User: The target is an efflux RND transporter permease subunit from Gammaproteobacteria, possibly just one domain of it.
Target sequence: VQVNAIAPALTPVEIEKQVTVLVERALAGTPGLESLRSFSRNGFAQLTAVFSDKVDVYFARQQVNERLCEVRNTLPPGVEVRL
Starting antibody Fv: VH: QVQLVQSGAEVKKPGSSVKVSCKASGGSHDRYLIGWVRQAPGQGLEWVGSVIRSSGTANYARKFQGRVTITADKSSNIAYMELTSLRFEDTAVYYCARSDSLYSYLGKTTYIQVLEVWGQGTTVTVSS VL: QSALTQPPSASGSPGQSVTISCTGTYNDNPGYYYMSWYQQHAGKVPKLMIFEGIPADSGVPDRFSGSKSGNTASLTVSGLQAEDEADYYCSSSNVRKGTLVFGGGTKLTVL
Where is the site?

Advisor: It spans a helical patch around target P12, V13 and E16, the strand from S35 to R41, and nearby F44. Numbering is sequential along each chain; antibody residues are marked heavy or light, and unmarked ones are the target's. All structures and binding changes here are computed, with none confirmed by measurement.

User: The first step is light F51W, in the framework. What happens?

Advisor: Predicted affinity falls. The phenylalanine rests against target F39 and R41, whereas tryptophan yields no reliable pose. Its larger ring may not fit there, so the starting design remains the running best.

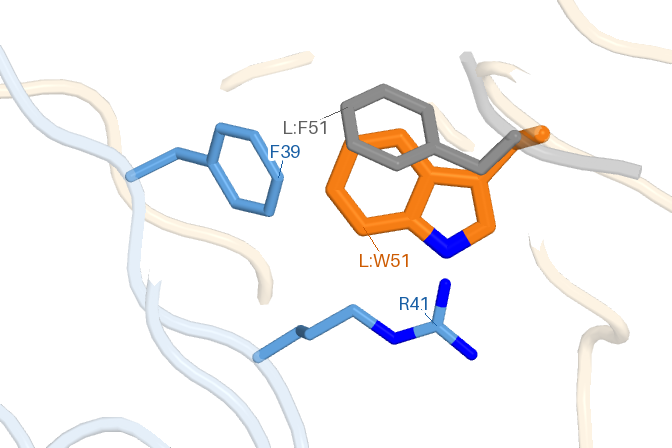
Light F51W beside target F39 and R41, with the old side chain gray, the new one orange and target residues blue. Each close-up shows one of several predicted models, with close polar atoms joined by dashes; the text follows the consensus of the predictions, so the two can differ.

User: What about light Y34V, in CDR-L1?

Advisor: Predicted affinity holds about level. Valine touches F39 as tyrosine does, suggesting that this contact needs no ring. Elsewhere, heavy Y103 gains contact with F39 and heavy S101 loses R41, among other shifts. The mutation is not kept.

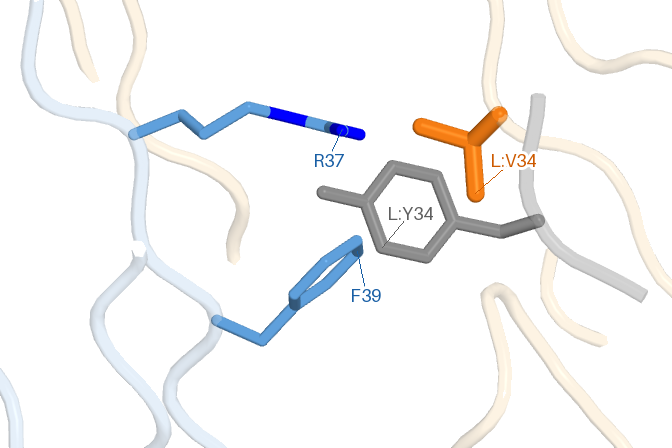
Light Y34V with target R37 and F39.

User: And heavy S101R, in CDR-H3?

Advisor: Predicted affinity falls sharply. Serine hydrogen-bonds to R41, but with arginine the complex cannot be modelled confidently. A long, positive side chain probably crowds and repels the target's arginine. Serine stays.

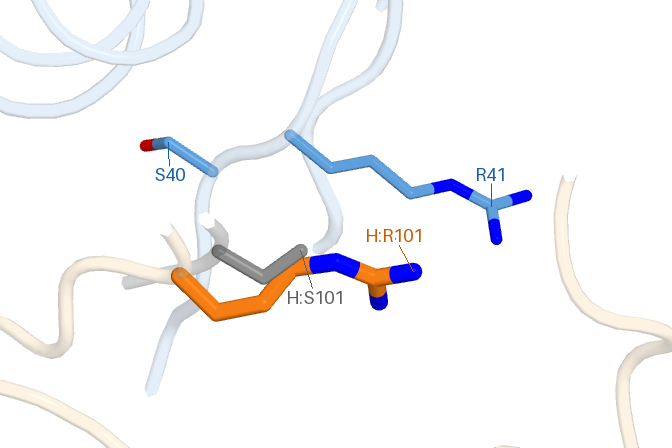
Heavy S101R with target S40 and R41.

User: How does heavy L102Y fare, next door?

Advisor: Predicted affinity rises, making this the running best. Leucine lies against P12 and E16 while its backbone hydrogen-bonds to that of S40. Tyrosine keeps all this and also reaches V13, its broad ring plausibly covering the helix better. Around it, heavy H29 meets V13, heavy D100 meets P12, and light A56 forms a backbone hydrogen bond to R41.

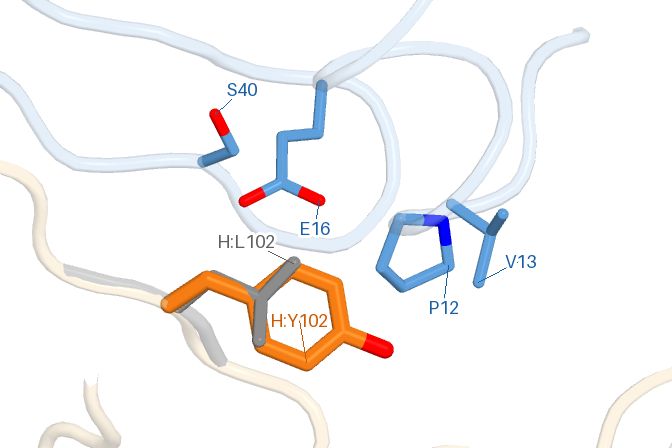
Heavy L102Y with target P12, V13, E16 and S40.

User: What does heavy S101T do on that background?

Advisor: It raises predicted affinity and joins the running best. Serine by now only grazes S40 and R41, whereas threonine hydrogen-bonds to R41 and nestles against both it and F39. Heavy Y102 also settles onto S40. The added methyl likely fills space while holding the hydroxyl in position.

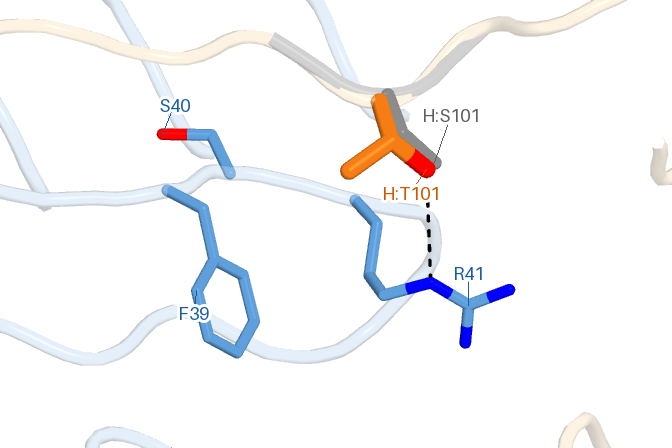
Heavy S101T with target F39, S40 and R41.

User: Next is light M35E, in CDR-L1.

Advisor: There is a large fall in predicted affinity, and methionine stays. It has no lasting target contact, yet glutamate leaves the pose uncertain. Contacts do not explain this; perhaps the charge disturbs the antibody's own packing.

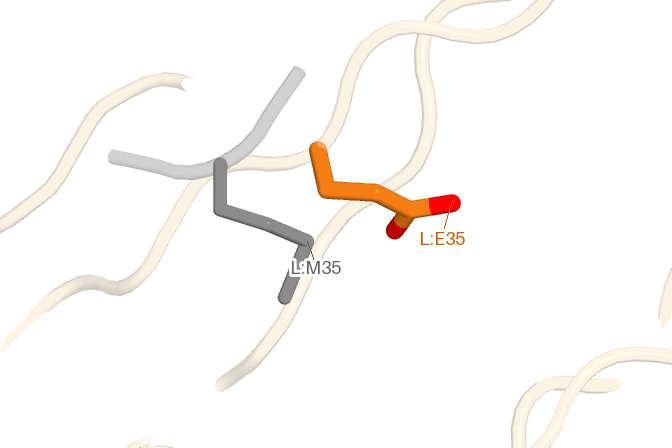
Light M35E, with no target residue close enough to draw.

User: What if heavy Y102L restores the leucine?

Advisor: Predicted affinity falls steeply, so tyrosine is retained. Leucine touches P12, V13 and E16 and keeps the backbone bond, but loses the snug contact with S40. The contacts of heavy H29 with V13 and heavy D100 with P12 also disappear. Merely reaching V13 seems insufficient; the ring may also seat the neighboring residues.

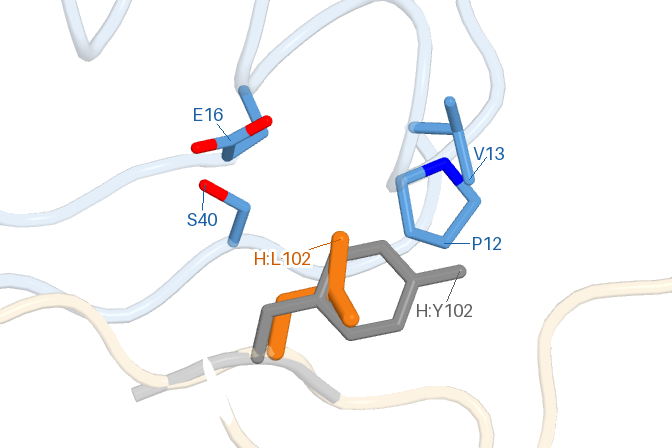
Heavy Y102L with target P12, V13, E16 and S40.

User: And heavy T109I, further along CDR-H3?

Advisor: Predicted affinity falls a long way, and the mutation is dropped. Threonine, hydrogen-bonded to E16 in the starting design, only brushes it in the running best. Isoleucine gives no dependable pose, so the loop's shape may need a small or polar residue here.

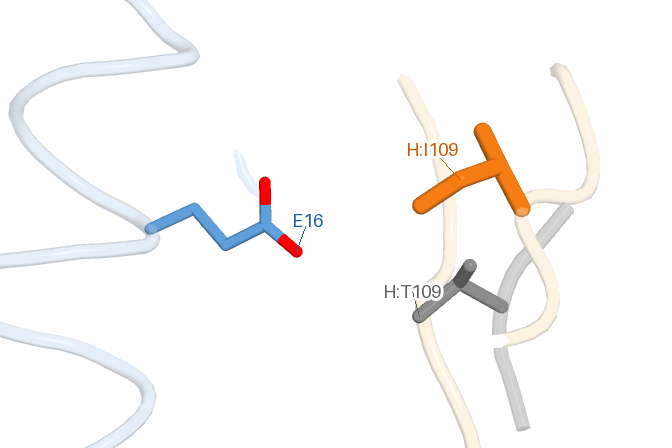
Heavy T109I with target E16.

User: What comes of light F51A?

Advisor: It lowers predicted affinity. Alanine gives up the ring's contacts with F39 and R41, and the salt bridge from heavy E116 to R41 goes too, although light I54 and light P55 pick up R41. Since tryptophan also does worse, phenylalanine appears to be the size this space suits, and it stays.

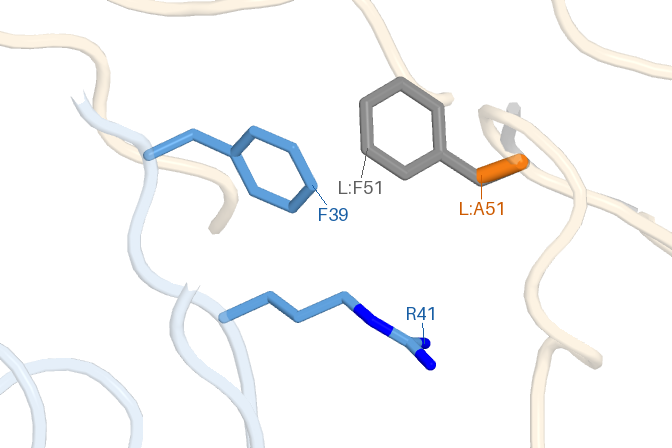
Light F51A with target F39 and R41.

User: How about heavy S104N, in CDR-H3?

Advisor: Predicted affinity is essentially unchanged. Serine hydrogen-bonds to E24, and asparagine bonds to E16 instead, while the backbone pairing with S38 persists. One polar contact seems to substitute for another, and the running best stands.

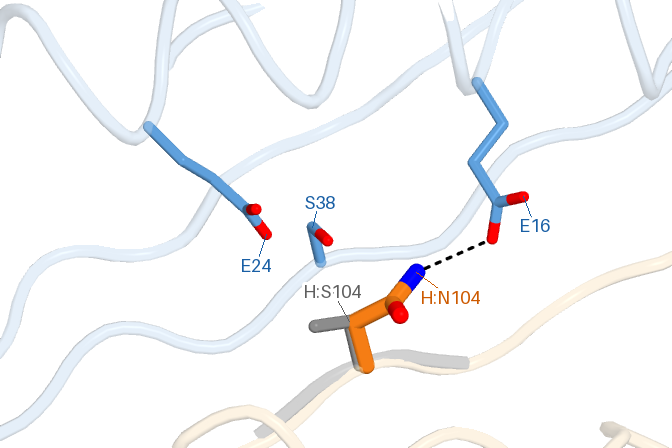
Heavy S104N with target E16, E24 and S38.

User: What follows from light I54R, in CDR-L2?

Advisor: Predicted affinity rises, and the mutation is carried forward. Both side chains lie against F44, so the contacts do not show why. Arginine could add an attraction between its positive charge and the aromatic ring, or better suit a partly exposed position, but both are inferences.

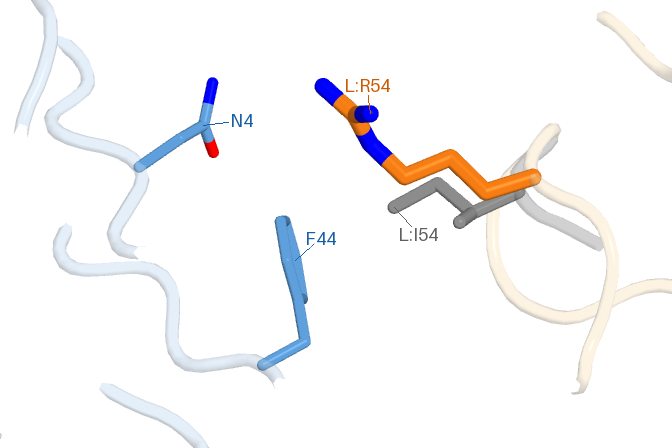
Light I54R with target N4 and F44.

User: And heavy S104A?

Advisor: It leaves predicted affinity about the same and is not adopted. Alanine loses the hydrogen bond to E24 but preserves the backbone bond to S38. Together with asparagine, this suggests that the E24 bond is dispensable and the position works mainly through its backbone.

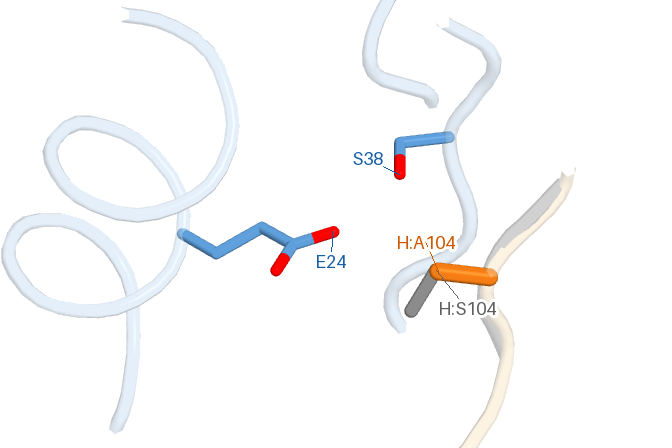
Heavy S104A with target E24 and S38.

User: What does heavy L106F do, in the same loop?

Advisor: Predicted affinity hardly moves. Leucine just skims L36, while phenylalanine spreads over E34, S35 and L36 and adds a backbone hydrogen bond to L36. However, heavy Y105 loses R37, which may cancel the gain. Leucine remains.

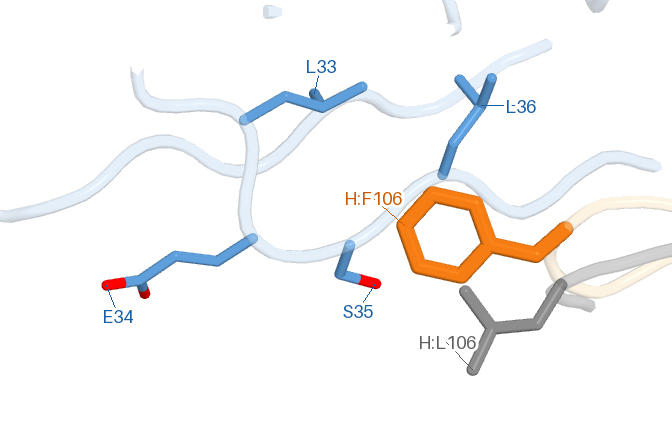
Heavy L106F with target L33, E34, S35 and L36.

User: What about heavy T109R?

Advisor: Predicted affinity falls heavily, so threonine stays. Despite its opposite charge, arginine makes no salt bridge with E16 and, like threonine, scarcely reaches it. With isoleucine also faring poorly, extra bulk may be distorting the loop, though the contacts cannot settle that.

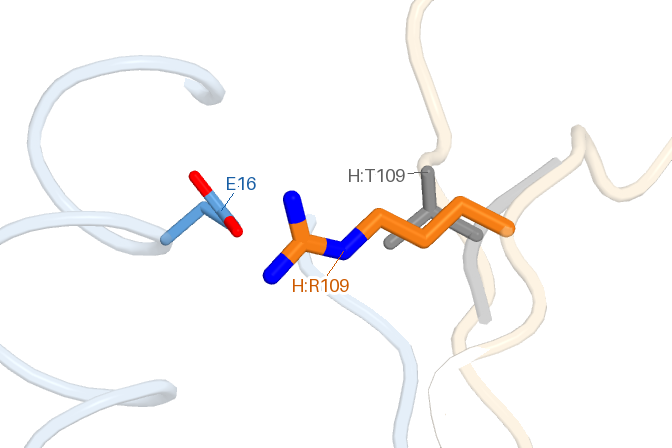
Heavy T109R with target E16.

User: And heavy Y102I?

Advisor: The fall in predicted affinity is large. Like leucine, isoleucine retains P12, V13, E16 and the backbone bond but no longer presses against S40. Neither branched aliphatic side chain seems to replace tyrosine's flat ring and hydroxyl, so tyrosine is kept.

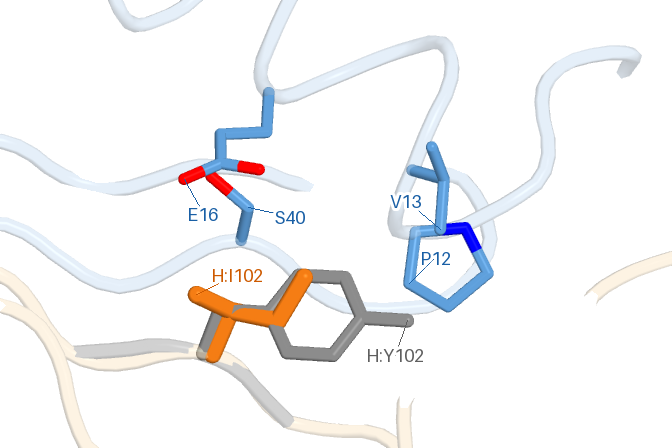
Heavy Y102I with target P12, V13, E16 and S40.

User: How does heavy Y105F go, also in CDR-H3?

Advisor: Predicted affinity falls sharply, and the mutation is discarded. Both rings sit against S35 and R37. Heavy S104 loses its bond to E24, but alanine at that position loses it without penalty, so it is a weak explanation. The tyrosine hydroxyl appears to matter for a reason the contacts do not reveal.

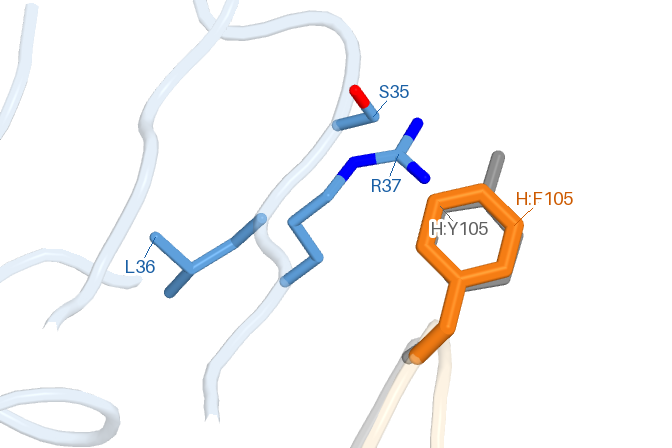
Heavy Y105F with target S35, L36 and R37.

User: What happens with heavy T101I?

Advisor: Predicted affinity falls far below that of the running best, which keeps threonine. Isoleucine still touches F39 and R41 but has no hydroxyl to bond with R41. That arginine also loses its salt bridge to heavy E116 and its contact with light F51. A larger, nonpolar side chain probably pushes it away from its partners.

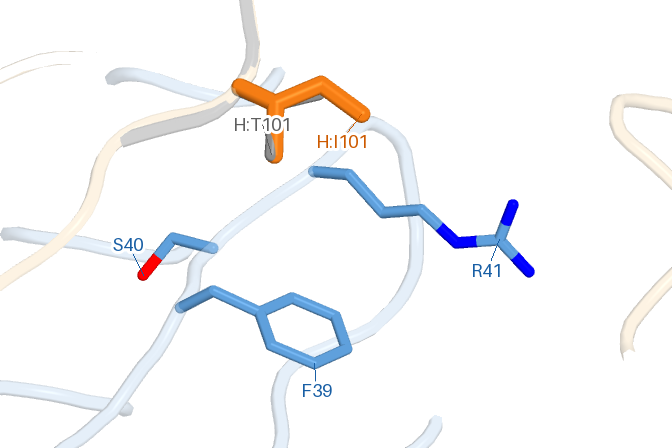
Heavy T101I with target F39, S40 and R41.

User: And light A56D, in CDR-L2?

Advisor: Predicted affinity stays roughly where it is, so alanine remains. A salt bridge to R41 replaces the backbone hydrogen bond to it. Since R41 already pairs with heavy E116, another acid may add too little to repay the cost of shedding water.

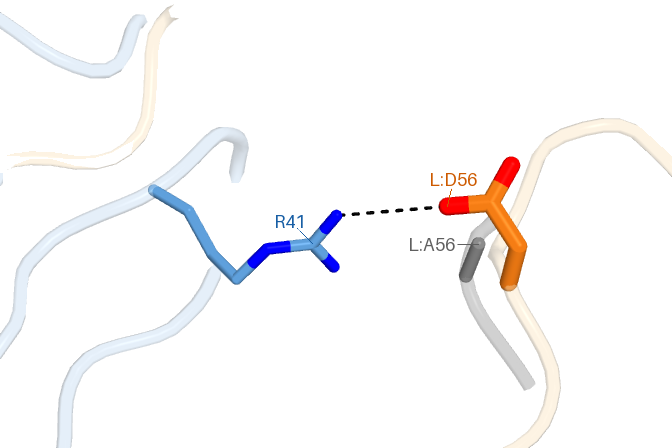
Light A56D with target R41.

User: Which design comes out best overall?

Advisor: The one with heavy S101T/L102Y and light I54R. Its predicted affinity is far above that of the start, and its interface is modelled with confidence.
Final sequence: VH: QVQLVQSGAEVKKPGSSVKVSCKASGGSHDRYLIGWVRQAPGQGLEWVGSVIRSSGTANYARKFQGRVTITADKSSNIAYMELTSLRFEDTAVYYCARSDTYYSYLGKTTYIQVLEVWGQGTTVTVSS VL: QSALTQPPSASGSPGQSVTISCTGTYNDNPGYYYMSWYQQHAGKVPKLMIFEGRPADSGVPDRFSGSKSGNTASLTVSGLQAEDEADYYCSSSNVRKGTLVFGGGTKLTVL

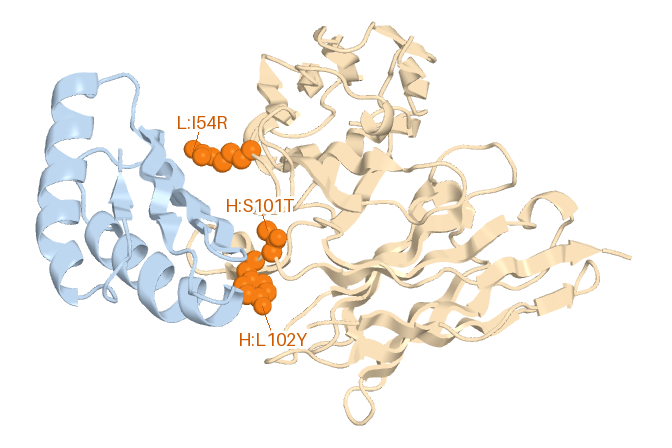
The whole final complex, with the target pale blue, the binder pale orange and side chains that differ from the start as orange spheres.

User: So what does this target want from a binder?

Advisor: The predictions favor a CDR-H3 that pairs with the target strand, through backbone bonds from heavy 102 to S40 and heavy 104 to S38. Tyrosine is preferred at heavy 102, covering P12, V13, E16 and S40, and at heavy 105, against S35 and R37.

Around F39 and R41, they favor a close fit: threonine at heavy 101 for its small size and hydroxyl, and phenylalanine at light 51, with heavy E116 supplying the salt bridge. Arginine is preferred to isoleucine at light 54, beside F44. Light 34, light 56, heavy 104 and heavy 106 accept the substitutions tried, though their new contacts bring no clear predicted gain.

The predictions argue against larger side chains than threonine at heavy 101 or heavy 109, aliphatic ones at heavy 102, and removing the hydroxyl at heavy 105. They also disfavor enlarging or removing the ring at light 51, and placing glutamate at light 35, even though that position makes no steady contact with the target.